Tuning a minibinder against a Rhodospirillales lysozyme

The target is a lysozyme from Rhodospirillales, with this sequence: MSITTLRAELVRDEGLRLKPYRCTAGKLTIGIGRNIEDRGISEATALQMLDEDIAGLSAELDRAIPWWRNLSDARQRALINMAMMGVPRLLGFRRMLAALQAGDYAAAAAESLASKWADQTDGIEDGRPGARSTRVADMIRKG

The starting minibinder: MNYRKMTVEEVAEHLFDNEPGSRSDSLEKAKDILSMYAAGKTIEDLFAYLDGWRQEPSDAAKAAIAES

The predicted pose of the binder on its target:
């Protein structure tokens, strides 16, 4: 069976949709006729999507926070972790970013924790940092 | 809600609940917004100020700024 021919035929017949839609049967669908409501995605596909997201976030940080690559590996990973909320939202952490740039890592970690993001990262909004935000703050502090 | 008639602390708390950043970021925004009102800045100037944080200002914050 020719996979190259079949691939072209299916792209033509199913179309290519990069945003979610409801197919004629009412199922949440994306890509080339992929019923994600019932079938989901594979782990391999999820990891490929993550690689693309990390690359995109890294490119956004290169433009918005050009000094971020001067940080340690752990602190760069901490920034990408926070950037999952969106780079525009991360940029609202002006005091944290100023402290990072100045090398005041204790202050930067404290600023990250004193936030709604920190409260929300464990799914419990009780005014206390979650496990994820505590780990990220430790990465900032300890580098 | 009307930021013009609120204390710095009240504005900061509303911004903290509706805008990204830390509590200290929210306090700075609150002080700046109330100072801009006192200086006679327009609502458009205040929206541009929030936009300058490279963030997406919330509808709640915009409504509170525009309230007369």

All structures and effects described here were computed, and none was measured in an experiment.

The first round changed the binder's Trp53 to Gln, which was predicted to weaken binding. From its loop, the tryptophan had rested against the target's Gly92 and Arg94. Glutamine stayed against Arg94 and made a hydrogen bond to it, but lost Gly92. A broad ring probably covered this patch better than a slim polar side chain could, so the starting design remained the parent, the best design so far and the base for the next mutation.

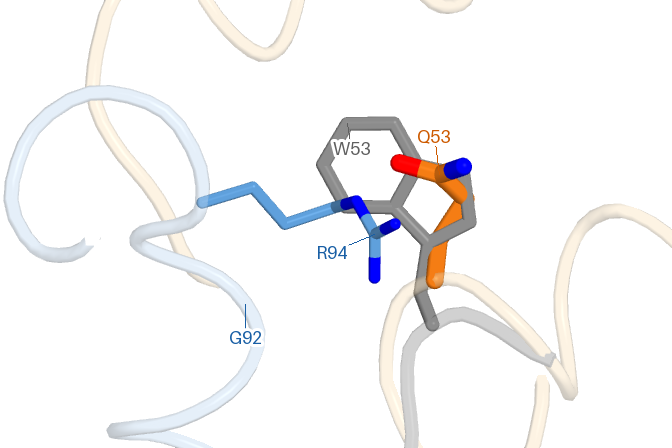
Trp53 to Gln beside the target's Gly92 and Arg94, with the old side chain in gray, the new one in orange and target residues in blue. Here and below, any dashes link polar atoms that lie close in one sampled model; the text follows the consensus of the predictions, so the two can differ.

Next, Asp17 to Gly in the binder's first helix sent computed binding sharply down. The aspartate had formed a salt bridge with the target's Lys116, and with glycine the model could not place the binder reliably. Glycine removes the charge and also tends to loosen helices, so either effect may have contributed. Asp17 stayed.

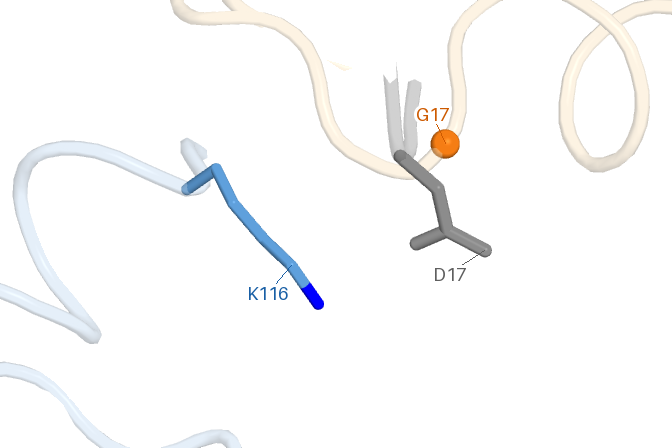
Asp17 to Gly near the target's Lys116, with the variant laid onto the parent's pose.

Changing Asp25 to Ser, in the binder's second helix, was predicted to be very harmful. The aspartate had nestled against the target's Phe93 and Arg95 and hydrogen bonded to the backbone of Arg94 and Arg95, despite the like charge of the target's Glu111 nearby. The variant had no dependable pose. A carboxylate is well suited to accepting bonds from neighboring backbone NH groups, a job that a short, neutral serine probably could not take over. The mutation was dropped.

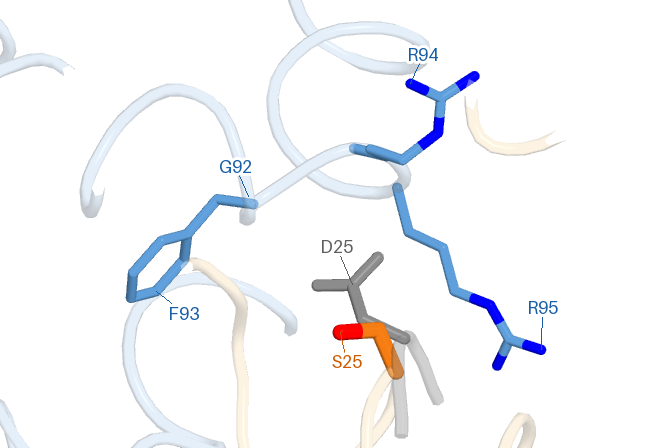
Asp25 to Ser with the target's Gly92, Phe93, Arg94 and Arg95.

With Ser22 to Asn, the binder was far less likely to bind, by the model. This loop serine had sat against the target's Glu111 and hydrogen bonded to it, whereas the variant's placement was uncertain. Asparagine can donate hydrogen bonds too, but its larger amide may not have fitted where the hydroxyl did. The parent kept its serine.

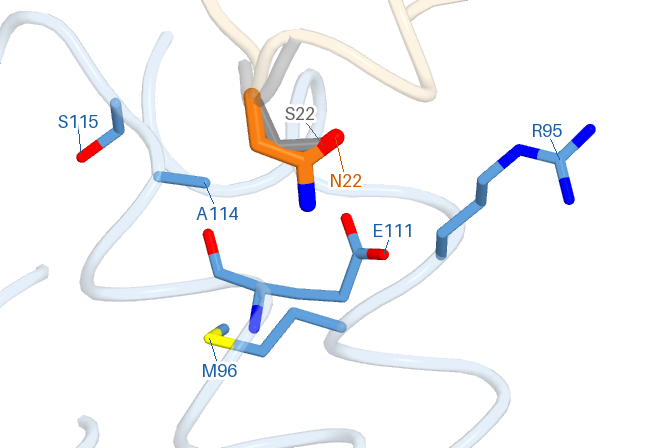
Ser22 to Asn, laid onto the parent's pose, near the target's Glu111, Ala114 and Ser115.

Arg54 to Asp, in the loop after the binder's third helix, was predicted to strengthen binding. Arginine had leaned on the target's Leu91, while aspartate only grazed Pro88 and Gly92. The binder's neighboring residues did more: Trp53 gained a hydrogen bond to the target's Gly92 backbone, and Glu56 met its Pro88. The loop may have settled better, and an acid plausibly suited a surface bearing Arg89 and Arg94. This variant became the parent.

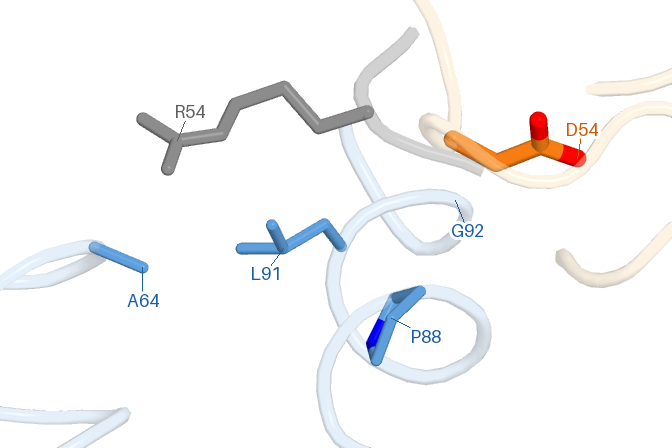
Arg54 to Asp near the target's Pro88, Leu91 and Gly92.

In the same binder loop, Gln55 to Trp made computed binding go down. Glutamine had touched the target's Pro88 and Leu91, but tryptophan reached only Pro88. Although the binder's Asp54 picked up Leu91, the newly gained contacts of Trp53 and Glu56 disappeared. In this parent the bulky ring seemed to disturb the loop, and it was not kept.

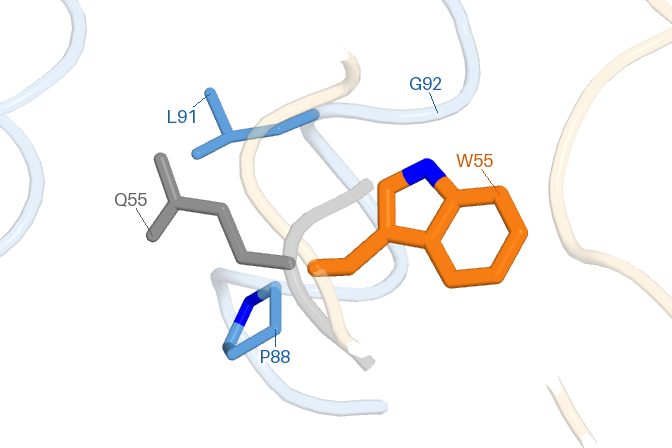
Gln55 to Trp beside the target's Pro88, Leu91 and Gly92.

Round seven took Lys29 to Arg in the binder's second helix, and was predicted to boost binding. Lysine had no consistent partner, whereas arginine, with its longer reach, hydrogen bonded to the backbone of the target's Gly92. The binder's Gln55 also came against Gly92. Meanwhile its Gly52 and Trp53 let go of the target's Arg94, and Trp53 lost its hydrogen bond to Gly92. With so much rearranged, the gain could not be assigned to the new bond alone. Arg29 joined Asp54 in the parent.

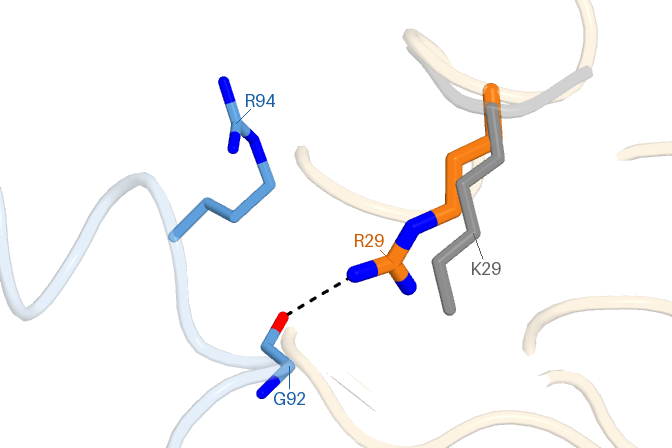
Lys29 to Arg with the target's Gly92 and Arg94.

Ser24 to Glu, early in the same helix, was predicted to diminish binding greatly. The binder's serine had hydrogen bonded to the target's Glu111, and without it no trustworthy arrangement emerged. The likely cause was that a small hydrogen bond donor had given way to a larger acid facing another acid. The mutation was discarded.

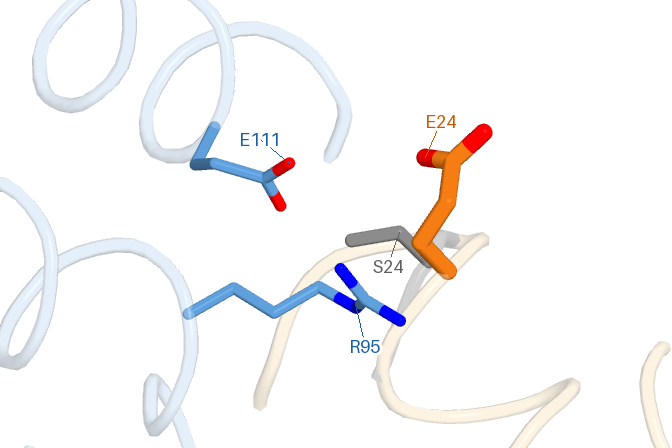
Ser24 to Glu near the target's Arg95 and Glu111.

One turn along, the binder's Glu28 to Ser was predicted to be harmless. Glutamate had made a salt bridge with the target's Arg95, which serine scarcely reached. Salt bridges exposed to water often contribute little, and that may have been the case here. With nothing gained, Glu28 stayed.

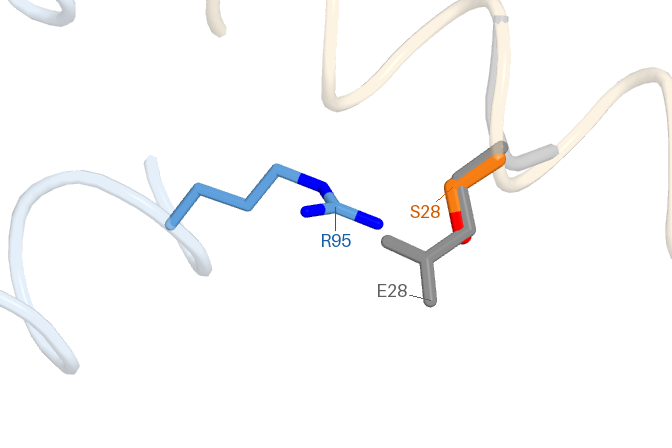
Glu28 to Ser opposite the target's Arg95.

Pro20 to Asp, in the loop between the binder's first two helices, was predicted to be harmful. Proline had lain against the target's Arg89 and Gly92. Aspartate kept Arg89 and formed a salt bridge with it, but lost Gly92, and the binder's Asp17 parted from the target's Lys116. Proline restricts the backbone, and that restraint may have been worth more than a new charge pair. The parent was unchanged.

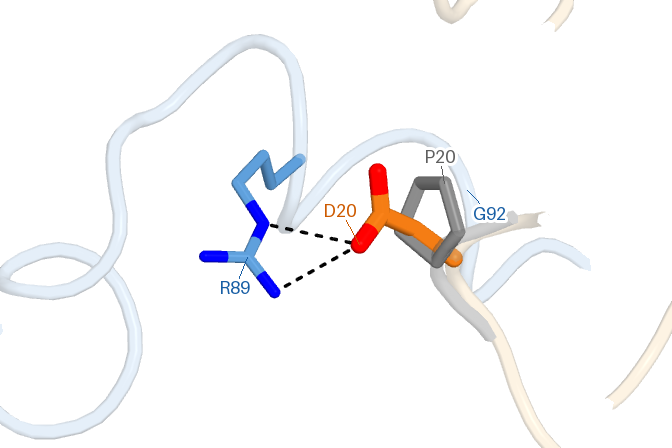
Pro20 to Asp beside the target's Arg89 and Gly92.

Phe16 to Tyr, in the binder's first helix, left computed binding about level. Both rings lay along the target's Ser115 and Lys116, and the tyrosine added a hydrogen bond to the Lys116 backbone. That bond may only have repaid the cost of taking the polar groups out of water. Phe16 was retained.

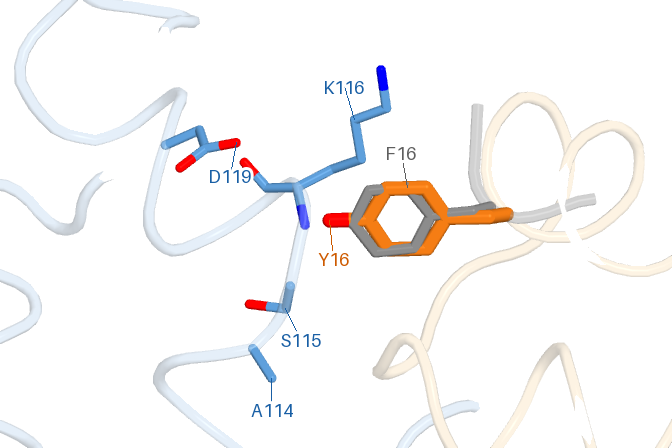
Phe16 to Tyr near the target's Ser115 and Lys116.

Round twelve repeated the binder's Gln55 to Trp on the parent that now carried Arg29, and computed binding went up. Here glutamine had touched only the target's Gly92, while tryptophan spread across Pro88, Arg89 and Gly92, a proline ring, an arginine chain and exposed backbone that all suit a flat aromatic. The parents in the two attempts differed only at position 29, so Arg29 had apparently shifted the loop enough for the ring to lie well. Trp55 was carried forward.

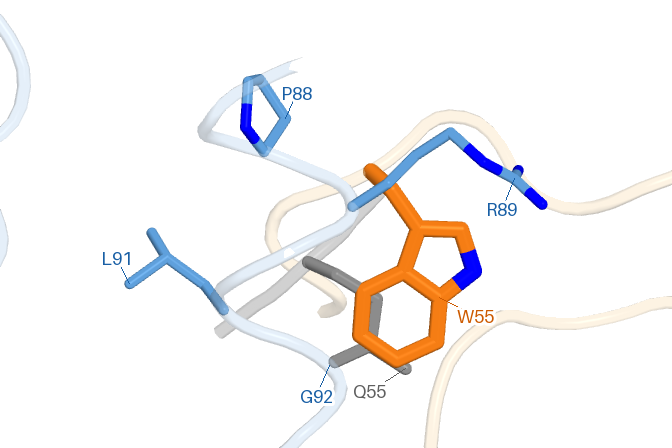
Gln55 to Trp with the target's Pro88, Arg89, Leu91 and Gly92.

Lengthening the binder's Asp25 to Glu was predicted to weaken binding severely. Glutamate kept the same contacts with the target's Phe93, Arg94 and Arg95 and remained near Glu111, while the binder's Ser22 newly touched the target's Ala114. The contacts therefore did not explain the drop. Together with the serine result, it suggested that the site needed aspartate's exact length as well as its charge. Asp25 stayed.

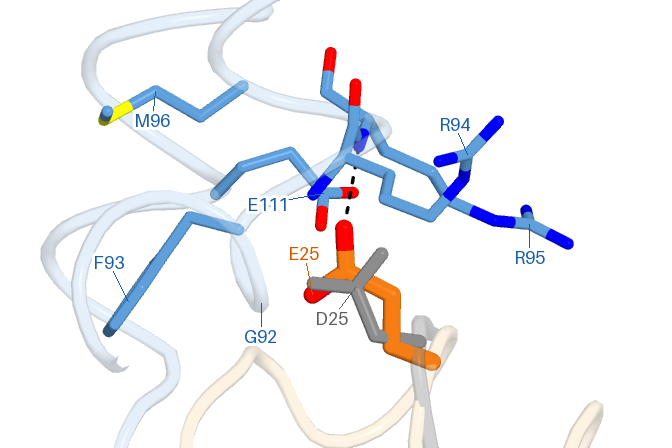
Asp25 to Glu among the target's Phe93, Arg94, Arg95 and Glu111.

The binder's Arg29 to Ile was predicted to be neutral. The hydrogen bond to the target's Gly92 vanished and isoleucine merely brushed Arg94, against which the binder's Asp25 now also rested. With Trp55 present, then, arginine's bond appeared dispensable, though the parent kept Arg29.

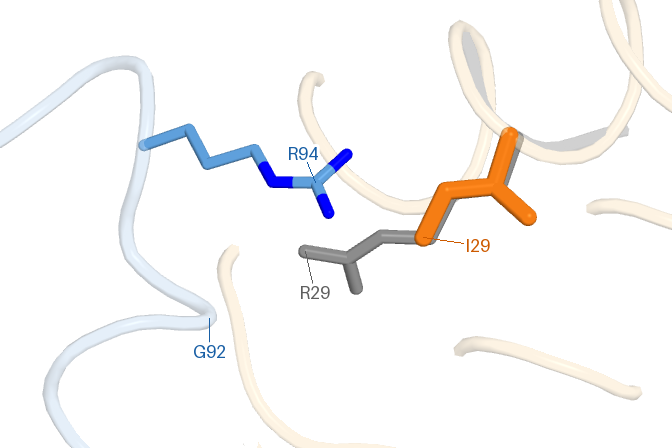
Arg29 to Ile near the target's Gly92 and Arg94.

After Glu28 to Asn, the binder was about as likely to bind as its parent, by the model. Asparagine gave up the salt bridge and hardly met the target's Arg95, and the binder's Asp25 again added contact with the target's Arg94. Like serine earlier, it suggested that this charge pair was optional. It was not adopted.

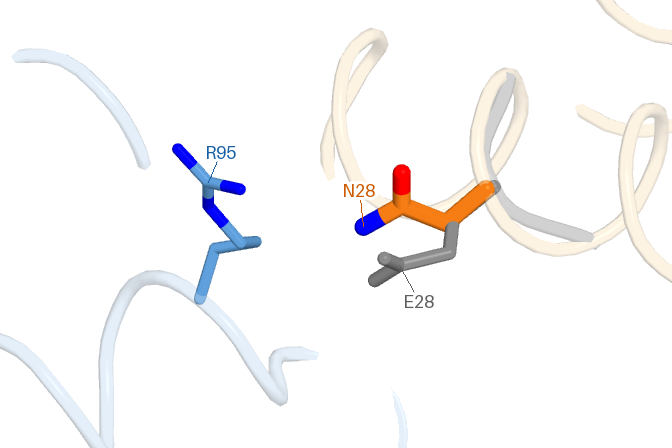
Glu28 to Asn opposite the target's Arg95.

Swapping the binder's Phe16 to Leu made little difference to computed binding. Leucine held on to the target's Ser115 but not Lys116, and the binder's Asp17 lost its salt bridge to that lysine. An aromatic ring thus seemed unnecessary, and the result hinted that glycine at position 17 had cost more than just a salt bridge. The parent stood.

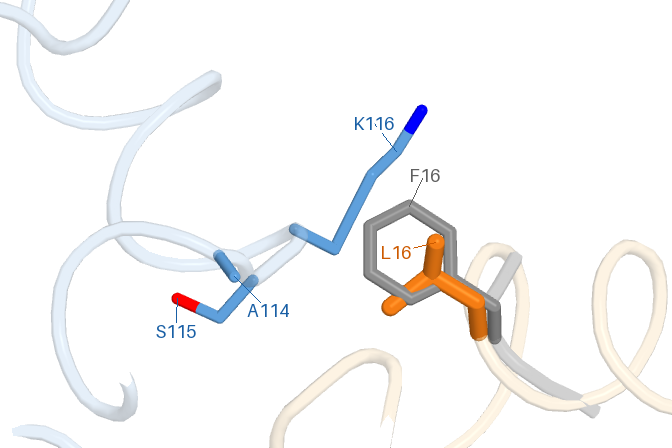
Phe16 to Leu beside the target's Ala114, Ser115 and Lys116.

The binder's Phe16 to Tyr then returned, now alongside Trp55, and was again predicted to be harmless. Tyrosine preserved the ring's contacts with the target's Ser115 and Lys116 and hydrogen bonded to the backbone of both. The extra bonds brought no clear benefit, so phenylalanine remained.

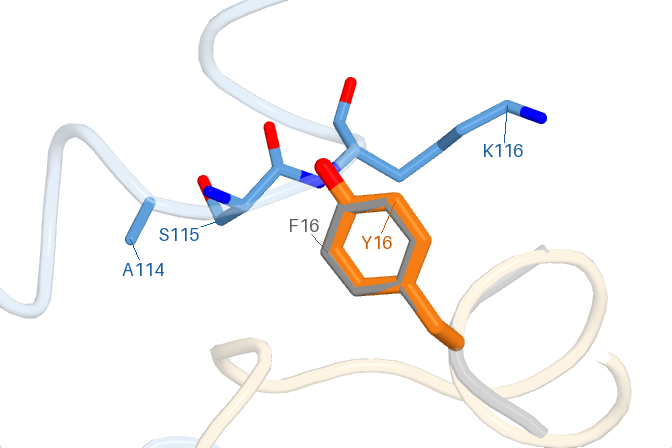
Phe16 to Tyr beside the target's Ala114, Ser115 and Lys116.

Changing the binder's Pro20 to Ile was predicted to diminish binding sharply. Proline had touched the target's Arg89, and isoleucine reached Phe93 and Trp117 as well. The binder's Gly21 gained a backbone hydrogen bond with the target's Lys116, and its Glu28 a salt bridge with Arg94. However, the binder's Asp25 no longer lay against the target's Arg95, and Trp55 lifted away from Pro88 and Arg89. As with aspartate, replacing proline seemed to reshape the loop at the expense of contacts elsewhere. The mutation was dropped.

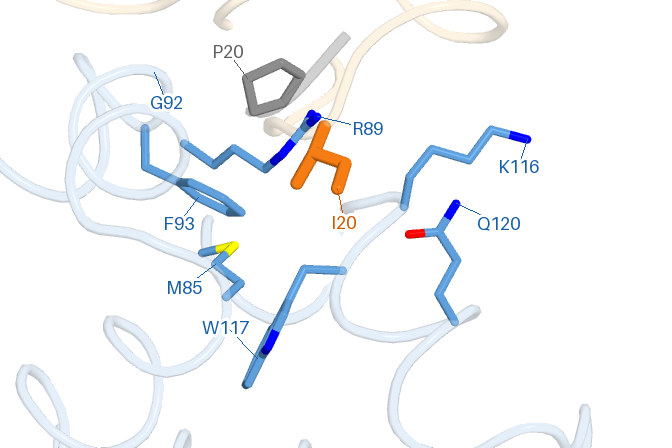
Pro20 to Ile among the target's Arg89, Phe93, Lys116 and Trp117.

The best design came from round twelve and combined Lys29 to Arg, Arg54 to Asp and Gln55 to Trp. It was predicted to bind far better than the start, with a confidently modelled interface.

Its sequence: MNYRKMTVEEVAEHLFDNEPGSRSDSLERAKDILSMYAAGKTIEDLFAYLDGWDWEPSDAAKAAIAES

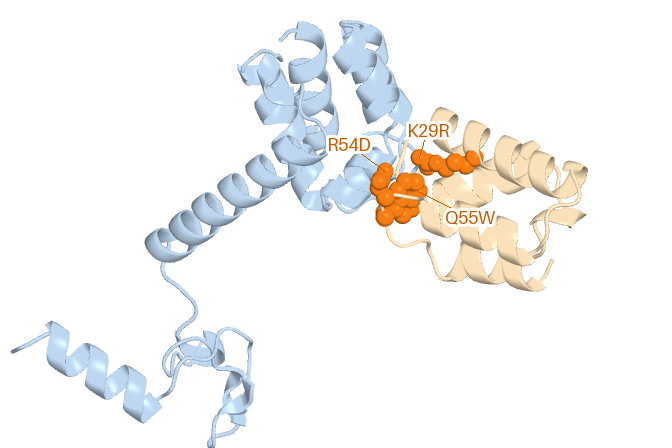
The whole final complex, with the target in pale blue, the binder in pale orange and side chains that differ from the start as orange spheres.

For this target, the predictions favor a precise polar core: the binder's Asp25 against the target's backbone at Arg94 and Arg95, and small hydroxyls at Ser22 and Ser24 for the target's Glu111, with the backbone of the binder's Arg23 bonded to that of the target's Ala114. They also favor a rigid Pro20 by the target's Arg89, and Asp17 opposite its Lys116. In the binder's later loop they prefer Trp53 to glutamine, Asp54 to arginine, and Trp55 across the target's Pro88, Arg89 and Gly92, though that ring helped only after Lys29 had been replaced.

Other binder positions were more forgiving in the model: 16 accepted phenylalanine, tyrosine or leucine, 28 needed no charge, and 29 took isoleucine as well as arginine. The predictions argue against resizing Asp25, enlarging Ser22, facing the target's Glu111 with an acid at position 24, putting glycine at 17, or trading away Pro20 for extra contacts.